# Reading the interface between a minibinder and QueE

The starting design is a 108-residue minibinder that lays its first and fourth helices across loops and helices of its target, 7-carboxy-7-deazaguanine synthase (QueE) from Hyperthermus butylicus. Every structure and binding outcome here is computed, and none has been measured.

Target sequence: MSRSARRKTSALNTVLRVVEVFASIQGEGPFTGTYSVFVRLAGCNLRCPFCDTRYAWSLEAGKPLGVEELVEEIARYEPSLVVITGGEPLLQRHPLNSLVEGLESLGLRVQLETNGILPAPARDEQLWRVYHVVSPKDVPVRVPGAKLHPSWVDYARATGRAWFKFLVANEQHVREVAEYVAKLGIPRSRVYIMPLTPEKLDMKELLELHSRIASLAVKWRLNFSPRLHLLVQLP

Starting binder sequence: GSLEELFEEFLEITYEMLEHIYKAMEAAKRGDEETAKKHIEEALKLSEKLLEIARKAGSPELEKLARHLHETIKEMKEAFEKGDFERAIELMWEILETVFEIIDIIES

Computed backbone of the complex, before any changes:
């Protein structure tokens, strides 16, 4: 590729539309507690009423960043985990595969967060080798347009690199999740239930909700995910 | 409603079309011209179906966007035939921007 400074085509090659890059703790799912760098990609294909990151819905919220520049920025944090999130990161799938390639060349561990509407990675994608936390939005809180792509279950079975995380508020929700995952053949060991936190909970209410959902996880023999970053007041 | 069902179908086909676009880009990147061609042809068929659905829904905005997708995918096919991968990347971003416009219309 030419090193020409200012070709429009060159500026679009290997770029991502990025809302923010920051260090924090992974607060959810199987990697809870890990020192992480978060890369939030712009653009989402859902408008969830409980979304904490509405500012990432529009593609215009993202700044174009070159993949090589982004890899270097991420590496300077010396993360134990790189969490790619968004919006919905798989909407930028082609340059995302380039980012994953760059991160893997430095030996960095990568986790993707996705709503699972777009298909799971194919074997010939760099994304095939990263970890995925899939958060379907069609059970128990049905978001319009949310439908888990069936390839995610096949991918999880083939690779062992995907887990499924569900927002729940009560036992009826947990029952619906249990029925859903049983129907799809998702083993309990890959399923997390996590508190659906309404806006404006104080710390006491947040702890009580965590306790209630954790007790349900034990009762239903499912994994529990906290929202640890909320409990410790980190981004 | 029937209109809600048409919009849901439109989005599903849009995502399927986008999946083929990305598979074509990955194939072209590795020099697999036959696979890239297959996926581009599937994306073209899906863009024609989007136009049909937009007309049934009576949405001039979605019809305009579906037509733009179809023409842009035709340009991408030509870019692959010429081996012009830089051009294909430009067209991929035009397609993606159009997909976000579609999402904004339907989900807003």
């Amino acid at each position: 590729m030419s090193r020409s400074a200012r070709r429009k085509t060159s500026a679009l090659n290997t770029v991502l539309r990025v809302v923010e890059v920051f260090a924090s703790i992974q607060g959810e799912g199987p990697f809870t507690g890990t020192y992480s760098v978060f890369v939030r990609l712009a653009g989402c294909n859902l408008r969830c009423p409980f979304c904490d990151t509405r500012y990432a819905w529009s593609l215009e919220a993202g700044k174009p960043l070159g993949v090589e520049e982004l890899v270097e920025e991420i590496a300077r944090y010396e993360p134990s985990l790189v969490v790619i999130t968004g919006g919905e990161p798989l909407l930028q799938r082609h340059p995302l595969n380039s980012l994953v390639e760059g991160l893997e060349s430095l030996g960095l561990r990568v986790q993707l967060e996705t709503n699972g509407i777009l298909p799971a990675p194919a074997r010939d994608e760099q994304l095939w080798r990263v970890y995925h936390v899939v958060s379907p939005k069609d059970v128990p809180v049905r978001v319009p347009g949310a439908k888990l792509h069936p390839s995610w279950v096949d991918y999880a079975r083939a690779t062992g690199r995907a887990w499924f995380k569900f927002l729940v508020a009560n036992e009826q929700h947990v029952r619906e999740v249990a029925e859903y995952v049983a129907k799809l053949g998702i083993p309990r060991s890959r399923v997390y239930i996590m508190p659906l936190t309404p806006e404006k909970l104080d710390m006491k209410e947040l702890l009580e909700l965590h306790s209630r959902i954790a007790s349900l996880a034990v009762k239903w023999r499912l994994n529990f995910s906290p929202r640890l970053h909320l409990l410790v007041q980190l981004p | 409603g029937s209109l809600e069902e048409l919009f849901e179908e439109f989005l599903e086909i849009t995502y399927e079309m986008l999946e083929h676009i990305y598979k074509a880009m990955e194939a072209a990147k590795r020099g697999d011209e036959e696979t890239a061609k297959k996926h581009i042809e599937e994306a073209l068929k899906l863009s024609e179906k989007l136009l049909e659905i937009a007309r049934k829904a009576g949405s001039p905005e979605l019809e305009k966007l579906a037509r733009h997708l179809h023409e842009t995918i035709k340009e991408m096919k030509e870019a692959f035939e010429k081996g012009d991968f830089e051009r294909a990347i430009e067209l991929m971003w035009e397609i993606l921007e159009t997909v976000f416009e579609i999402i904004d219309i339907i989900e807003s």

On binder helix 1, Y15 and Y22 lie against the target, E26 hydrogen-bonds to target H94, and R30 pairs with target D124. On helix 4, W93, L96, F100 and I103 form a hydrophobic strip, and D104 makes a salt bridge with target R47. Each design is built from and compared with the reference, the best design so far.

## Around target H94, L91 and R47

What happens when the binder takes E26->N and I103->Q together?

The modelled interaction gets much weaker. In the reference, E26 hydrogen-bonds to target H94 and I103 rests against target N45. Asparagine shortens the reach of the first and glutamine makes the second polar. Either could be costly, but the new binder cannot be placed reliably enough to tell.

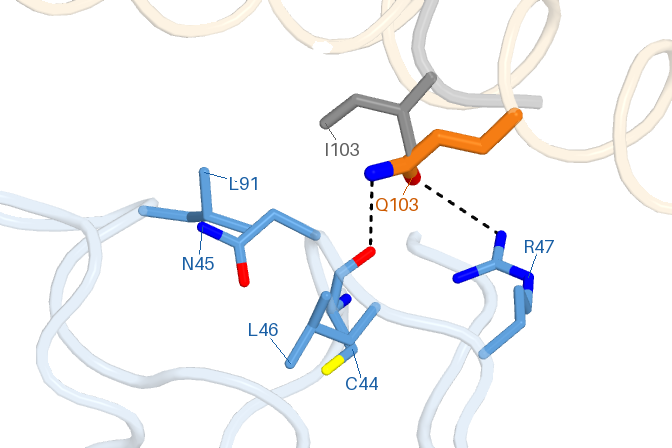
I103->Q with target N45, R47 and L91, showing the old side chain in gray, the new one in orange and target residues in blue. Throughout, dashed lines are the polar contacts of just the one model drawn; some don't hold up in repeat predictions, and the text doesn't count them.

How does the binder fare with L96->I and D104->W?

This pair is predicted to weaken binding greatly, leaving the binder's position uncertain. L96 originally touches target L91, and D104 pairs with target R47. Tryptophan removes that negative charge and adds bulk, a plausible cause, although this design does not separate the substitutions.

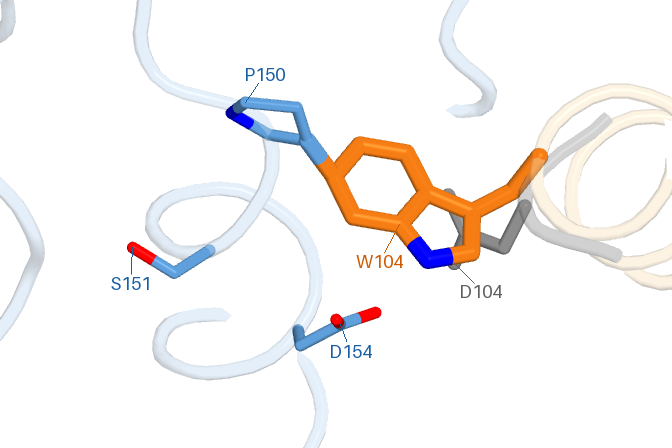
D104->W with target P150, S151 and D154, the old binder overlaid on the new pose.

What do E26->D, K29->E and L96->I do in combination?

Predicted binding is far weaker, with no dependable arrangement. Aspartate may fall short of target H94, which E26 reaches. K29 only grazes target H94, S98 and E101, but reversing its charge could repel E101. Neither effect can be separated from the change beside target L91.

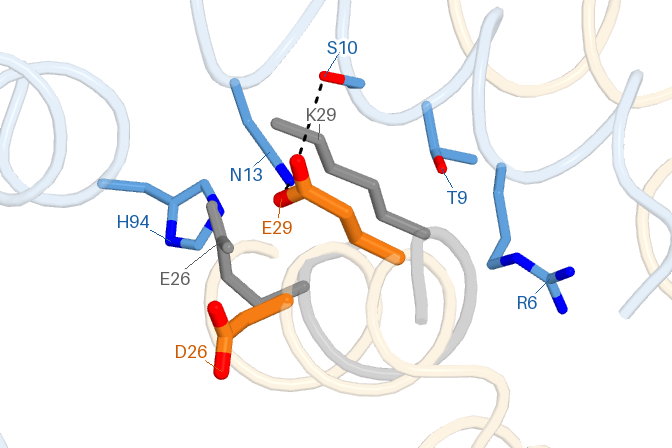
K29->E and E26->D with target R6, N13 and H94, the old binder overlaid on the new pose.

What follows from pairing L96->I with D104->E?

The modelled interaction gets stronger, and this design becomes the reference. E104 keeps the salt bridge to target R47 using a longer side chain. I96 only brushes target L91, and binder Y22 also loses its packing there, so the contacts do not explain the gain. Since I96 is tolerated here, its companions look the likelier causes of the previous two losses.

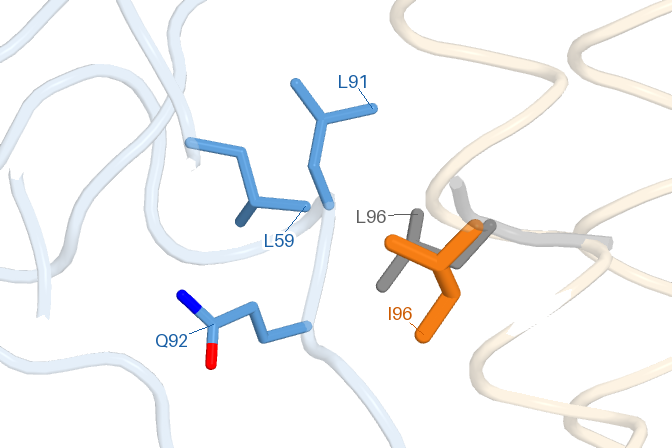
L96->I with target L59, L91 and Q92.

How does the binder respond to I89->Y and E104->D?

Predicted binding is essentially unchanged, so the reference stays. Where I89 touches target N13, Y89 meets target T14 and H94 and hydrogen-bonds to the backbone of V15. Either acid at binder position 104 pairs with target R47. New contacts need not bring a net gain, though the substitutions might also offset each other.

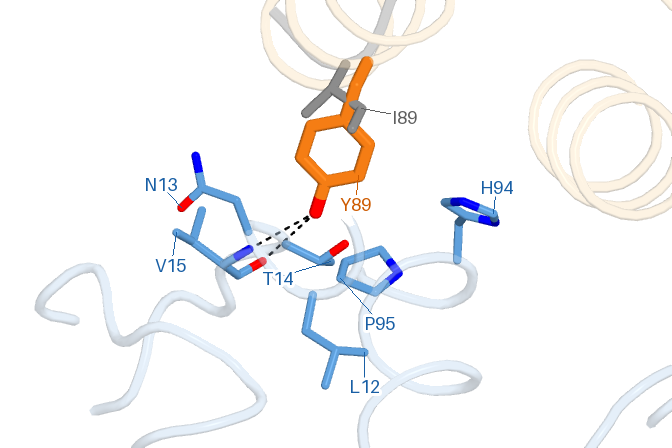
I89->Y with target N13, T14, V15 and H94.

## Facing target R93 and P119

What is the effect of E19->W with E104->D?

They are predicted to weaken binding sharply, and no reliable complex emerges. In the reference, binder E19 forms a salt bridge with target R93 and lies against P119. Tryptophan cannot supply that charge and needs more room. Because D104 can pair with target R47, position 19 is the likelier cause.

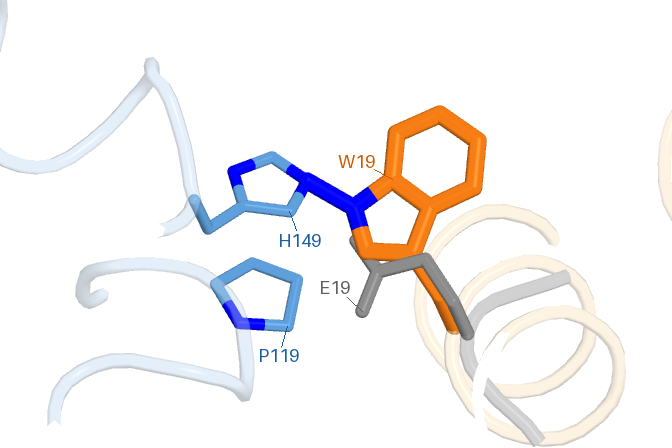
E19->W with target P119 and H149, the old binder overlaid on the new pose.

What about E19->Y, again with E104->D?

The modelled interaction gets much weaker, and the binder's placement is unresolved. Tyrosine offers a hydroxyl for hydrogen bonding, but that neutral group may be a poor replacement for a carboxylate beside target R93.

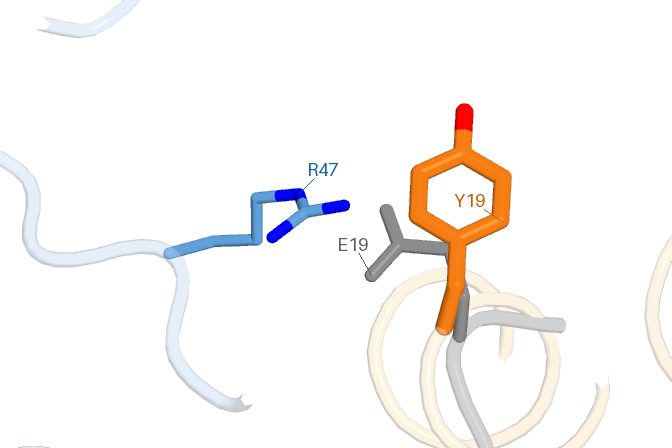
E19->Y with target R47, the old binder overlaid on the new pose.

How does E19->L with E104->D compare with the reference?

Predicted binding falls steeply here too, without a trustworthy pose. Leucine is smaller than either aromatic residue, so bulk alone seems an unlikely explanation. All three replacements remove the charge facing target R93, although all three also come with E104->D.

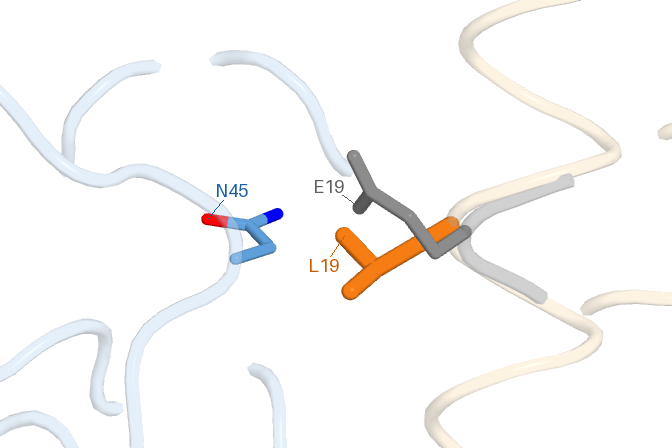
E19->L with target N45, the old binder overlaid on the new pose.

## The target loops at P144 and P119

What happens when E104->D is joined by E107->Y?

The pair is predicted to strengthen binding slightly, and both substitutions enter the reference. E107 only skims target N45, R47 and P144, whereas Y107 lies against R47 and hydrogen-bonds to the backbone of P144. Aromatic rings often sit well against arginine, which may explain the gain. Binder D104 retains the salt bridge, while I89 loses its contact with target N13.

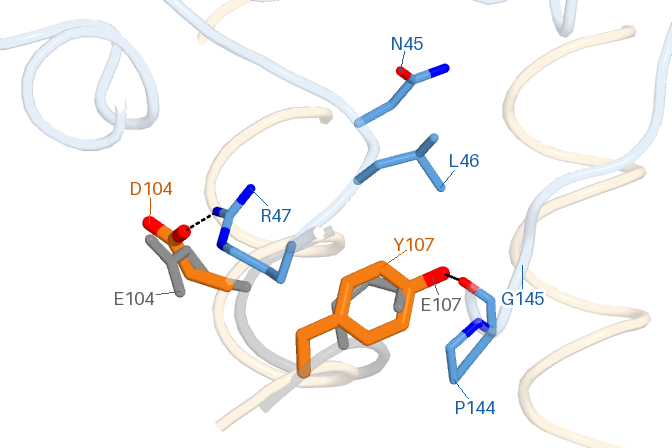
E107->Y and E104->D with target N45, R47 and P144.

What comes of combining L11->N, E19->Y and E90->D?

The modelled interaction gets weaker. Y19 touches target R93 and P119 but forfeits the salt bridge. Binder Y22 trades its hydrogen bond to the backbone of target L91 for one to N97, binder K29 loses a salt bridge with target E101, and binder E12 gains one with target K147. Positions 11 and 90 make no consistent target contact before or after. That points toward position 19, though N11 could disturb the binder's own fold.

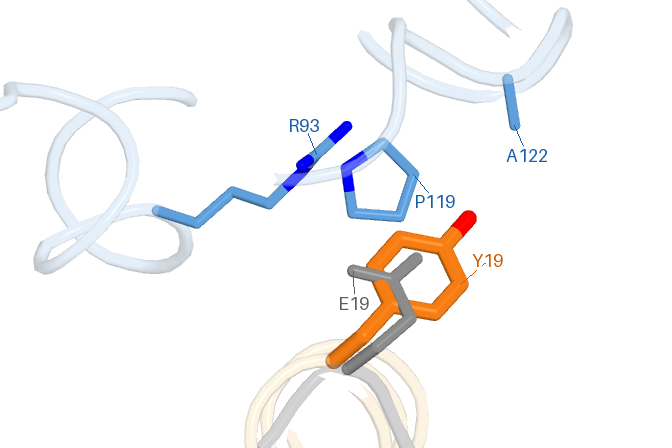
E19->Y with target R93, P119 and A122.

## Along target G43, C44 and L59

How do F100->W and Y107->E affect the complex?

They are predicted to weaken binding greatly, and the binder has no well-defined position. In the reference, F100 fits against target G43, C44, L59 and L91, where tryptophan may be too large. The tyrosine that contacts target R47 and P144 is also gone, but earlier references tolerate E107, making W100 the stronger suspect.

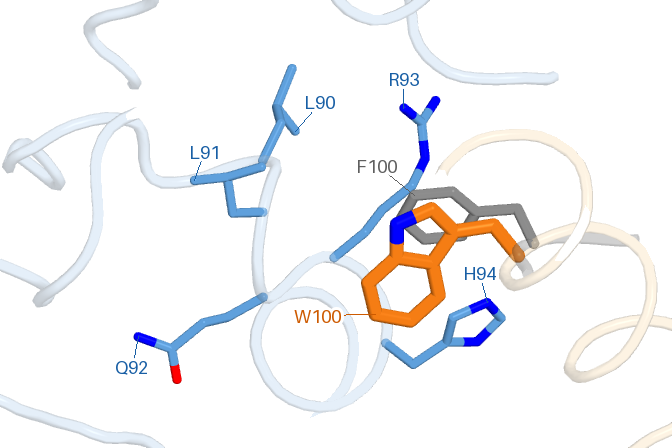
F100->W with target L91, Q92 and H94, the old binder overlaid on the new pose.

What does F100->L do alone?

The modelled interaction gets slightly stronger, and L100 joins the reference. Leucine keeps the contacts with target G43, C44 and L59 while giving up L91. Elsewhere, binder Y15 gains a hydrogen bond to the backbone of target N45. Binder K29 and F85 settle against target H94 as Y22 leaves it, and K29 loses its salt bridge with target E101. The smaller side chain may let the helices seat a little differently.

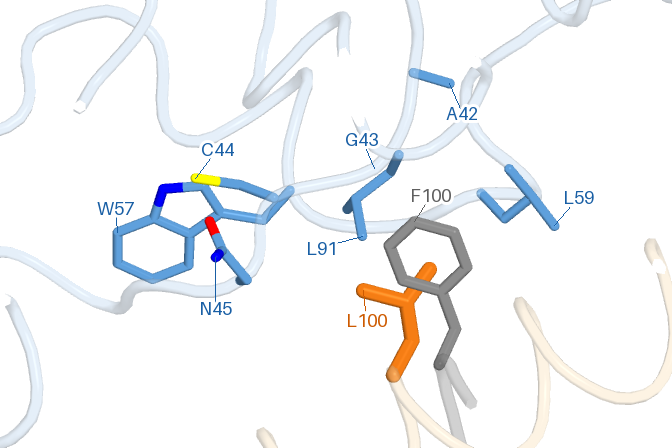
F100->L with target G43, C44, L59 and L91.

Where do E19->F, L100->F and Y107->E leave the design?

Predicted binding is far weaker, and the new contacts cannot be read reliably. Two substitutions reverse modest gains, near target L59 and at R47 and P144, so the large drop suggests that F19 contributes. In this reference E19 touches target P119 without the R93 salt bridge, so its value may extend beyond that pairing.

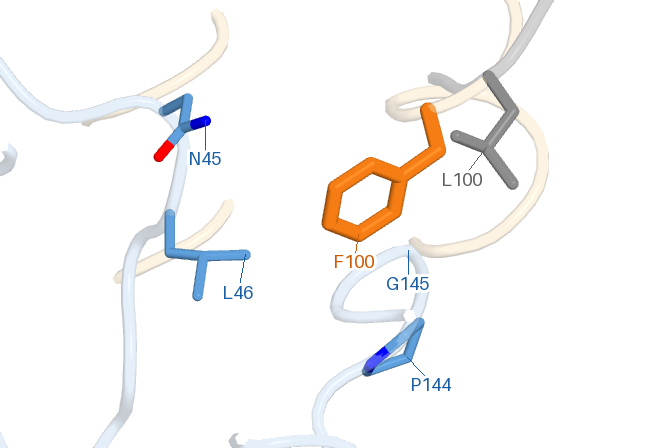
L100->F with target N45, L46 and P144, the old binder overlaid on the new pose.

What if E97->Y accompanies L100->F and Y107->E?

The modelled interaction gets much weaker, with no settled placement. Binder E97 lies near target E60, so removing a like charge might seem helpful. Any such benefit is apparently outweighed, perhaps by tyrosine's bulk together with the two reversions. The effect of position 97 alone remains unknown.

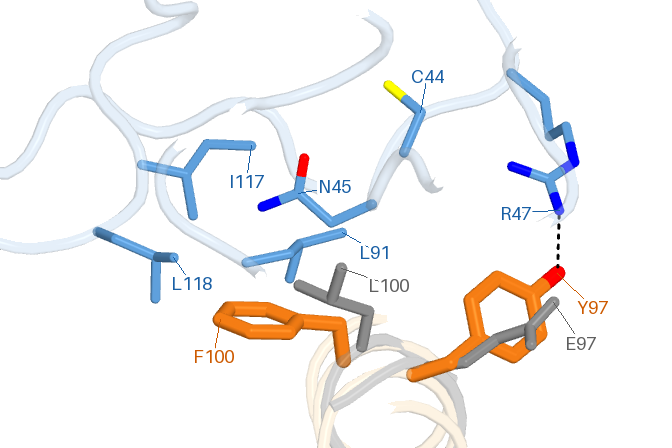
L100->F and E97->Y with target C44, N45, R47 and L91, the old binder overlaid on the new pose.

What results from L100->F with Y107->N?

These are predicted to weaken binding slightly, so the reference stands. F100 regains target L91, while binder Y15 loses its hydrogen bond to target N45 and the contacts around target H94 shift back. N107 still touches target R47 but lacks tyrosine's contacts with L46 and P144, including the backbone hydrogen bond. Either substitution could account for the small loss.

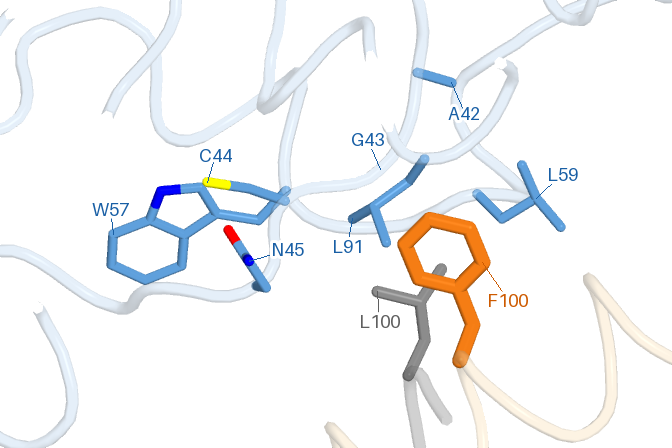
L100->F with target G43, C44, L59 and L91.

## The whole interface

The best design overall comes from the lone F100->L substitution. It differs from the start by L96->I, F100->L and E107->Y, with position 104 back at aspartate. Its interface is modelled with confidence, and its predicted binding is far stronger than that of the starting design.

Final binder sequence: GSLEELFEEFLEITYEMLEHIYKAMEAAKRGDEETAKKHIEEALKLSEKLLEIARKAGSPELEKLARHLHETIKEMKEAFEKGDFERAIELMWEIIETVLEIIDIIYS

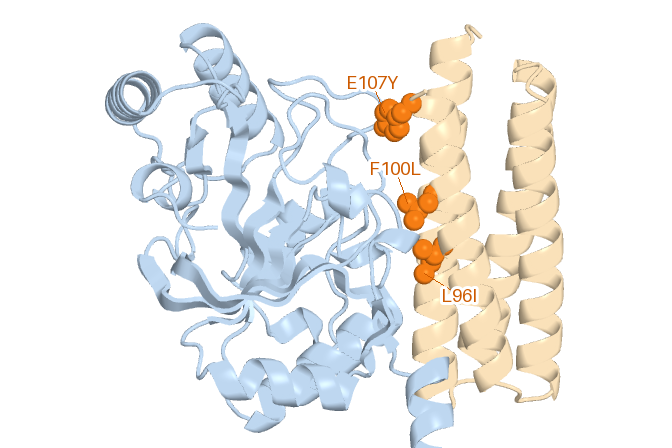
The final complex, with the target in pale blue, the binder in pale orange and side chains that differ from the start as orange spheres.

On binder helix 1, the predictions favor glutamate at position 19, near target R93 and P119. The best model also uses Y15 and Y22 for both packing and hydrogen bonds to the target backbone, E26 to reach target H94, and R30 to pair with target D124. Binder M25, K29, F85 and M92 gather around target H94, and W93 spans target R17, L59, Q92 and P95. These roles rest mainly on modelled contacts, since none of these positions is varied alone.

On helix 4, the predictions favor medium-sized hydrophobic side chains at 96, 100 and 103, with leucine slightly ahead of phenylalanine at 100. They also favor either acid at 104 for target R47, and tyrosine at 107 to cover R47 and reach the backbone of target P144. With the caution that each comes alongside other substitutions, they argue against aromatic residues or leucine at 19, shorter side chains at 26, an acid at 29, tyrosine at 97, glutamine at 103, and tryptophan at 100 or 104.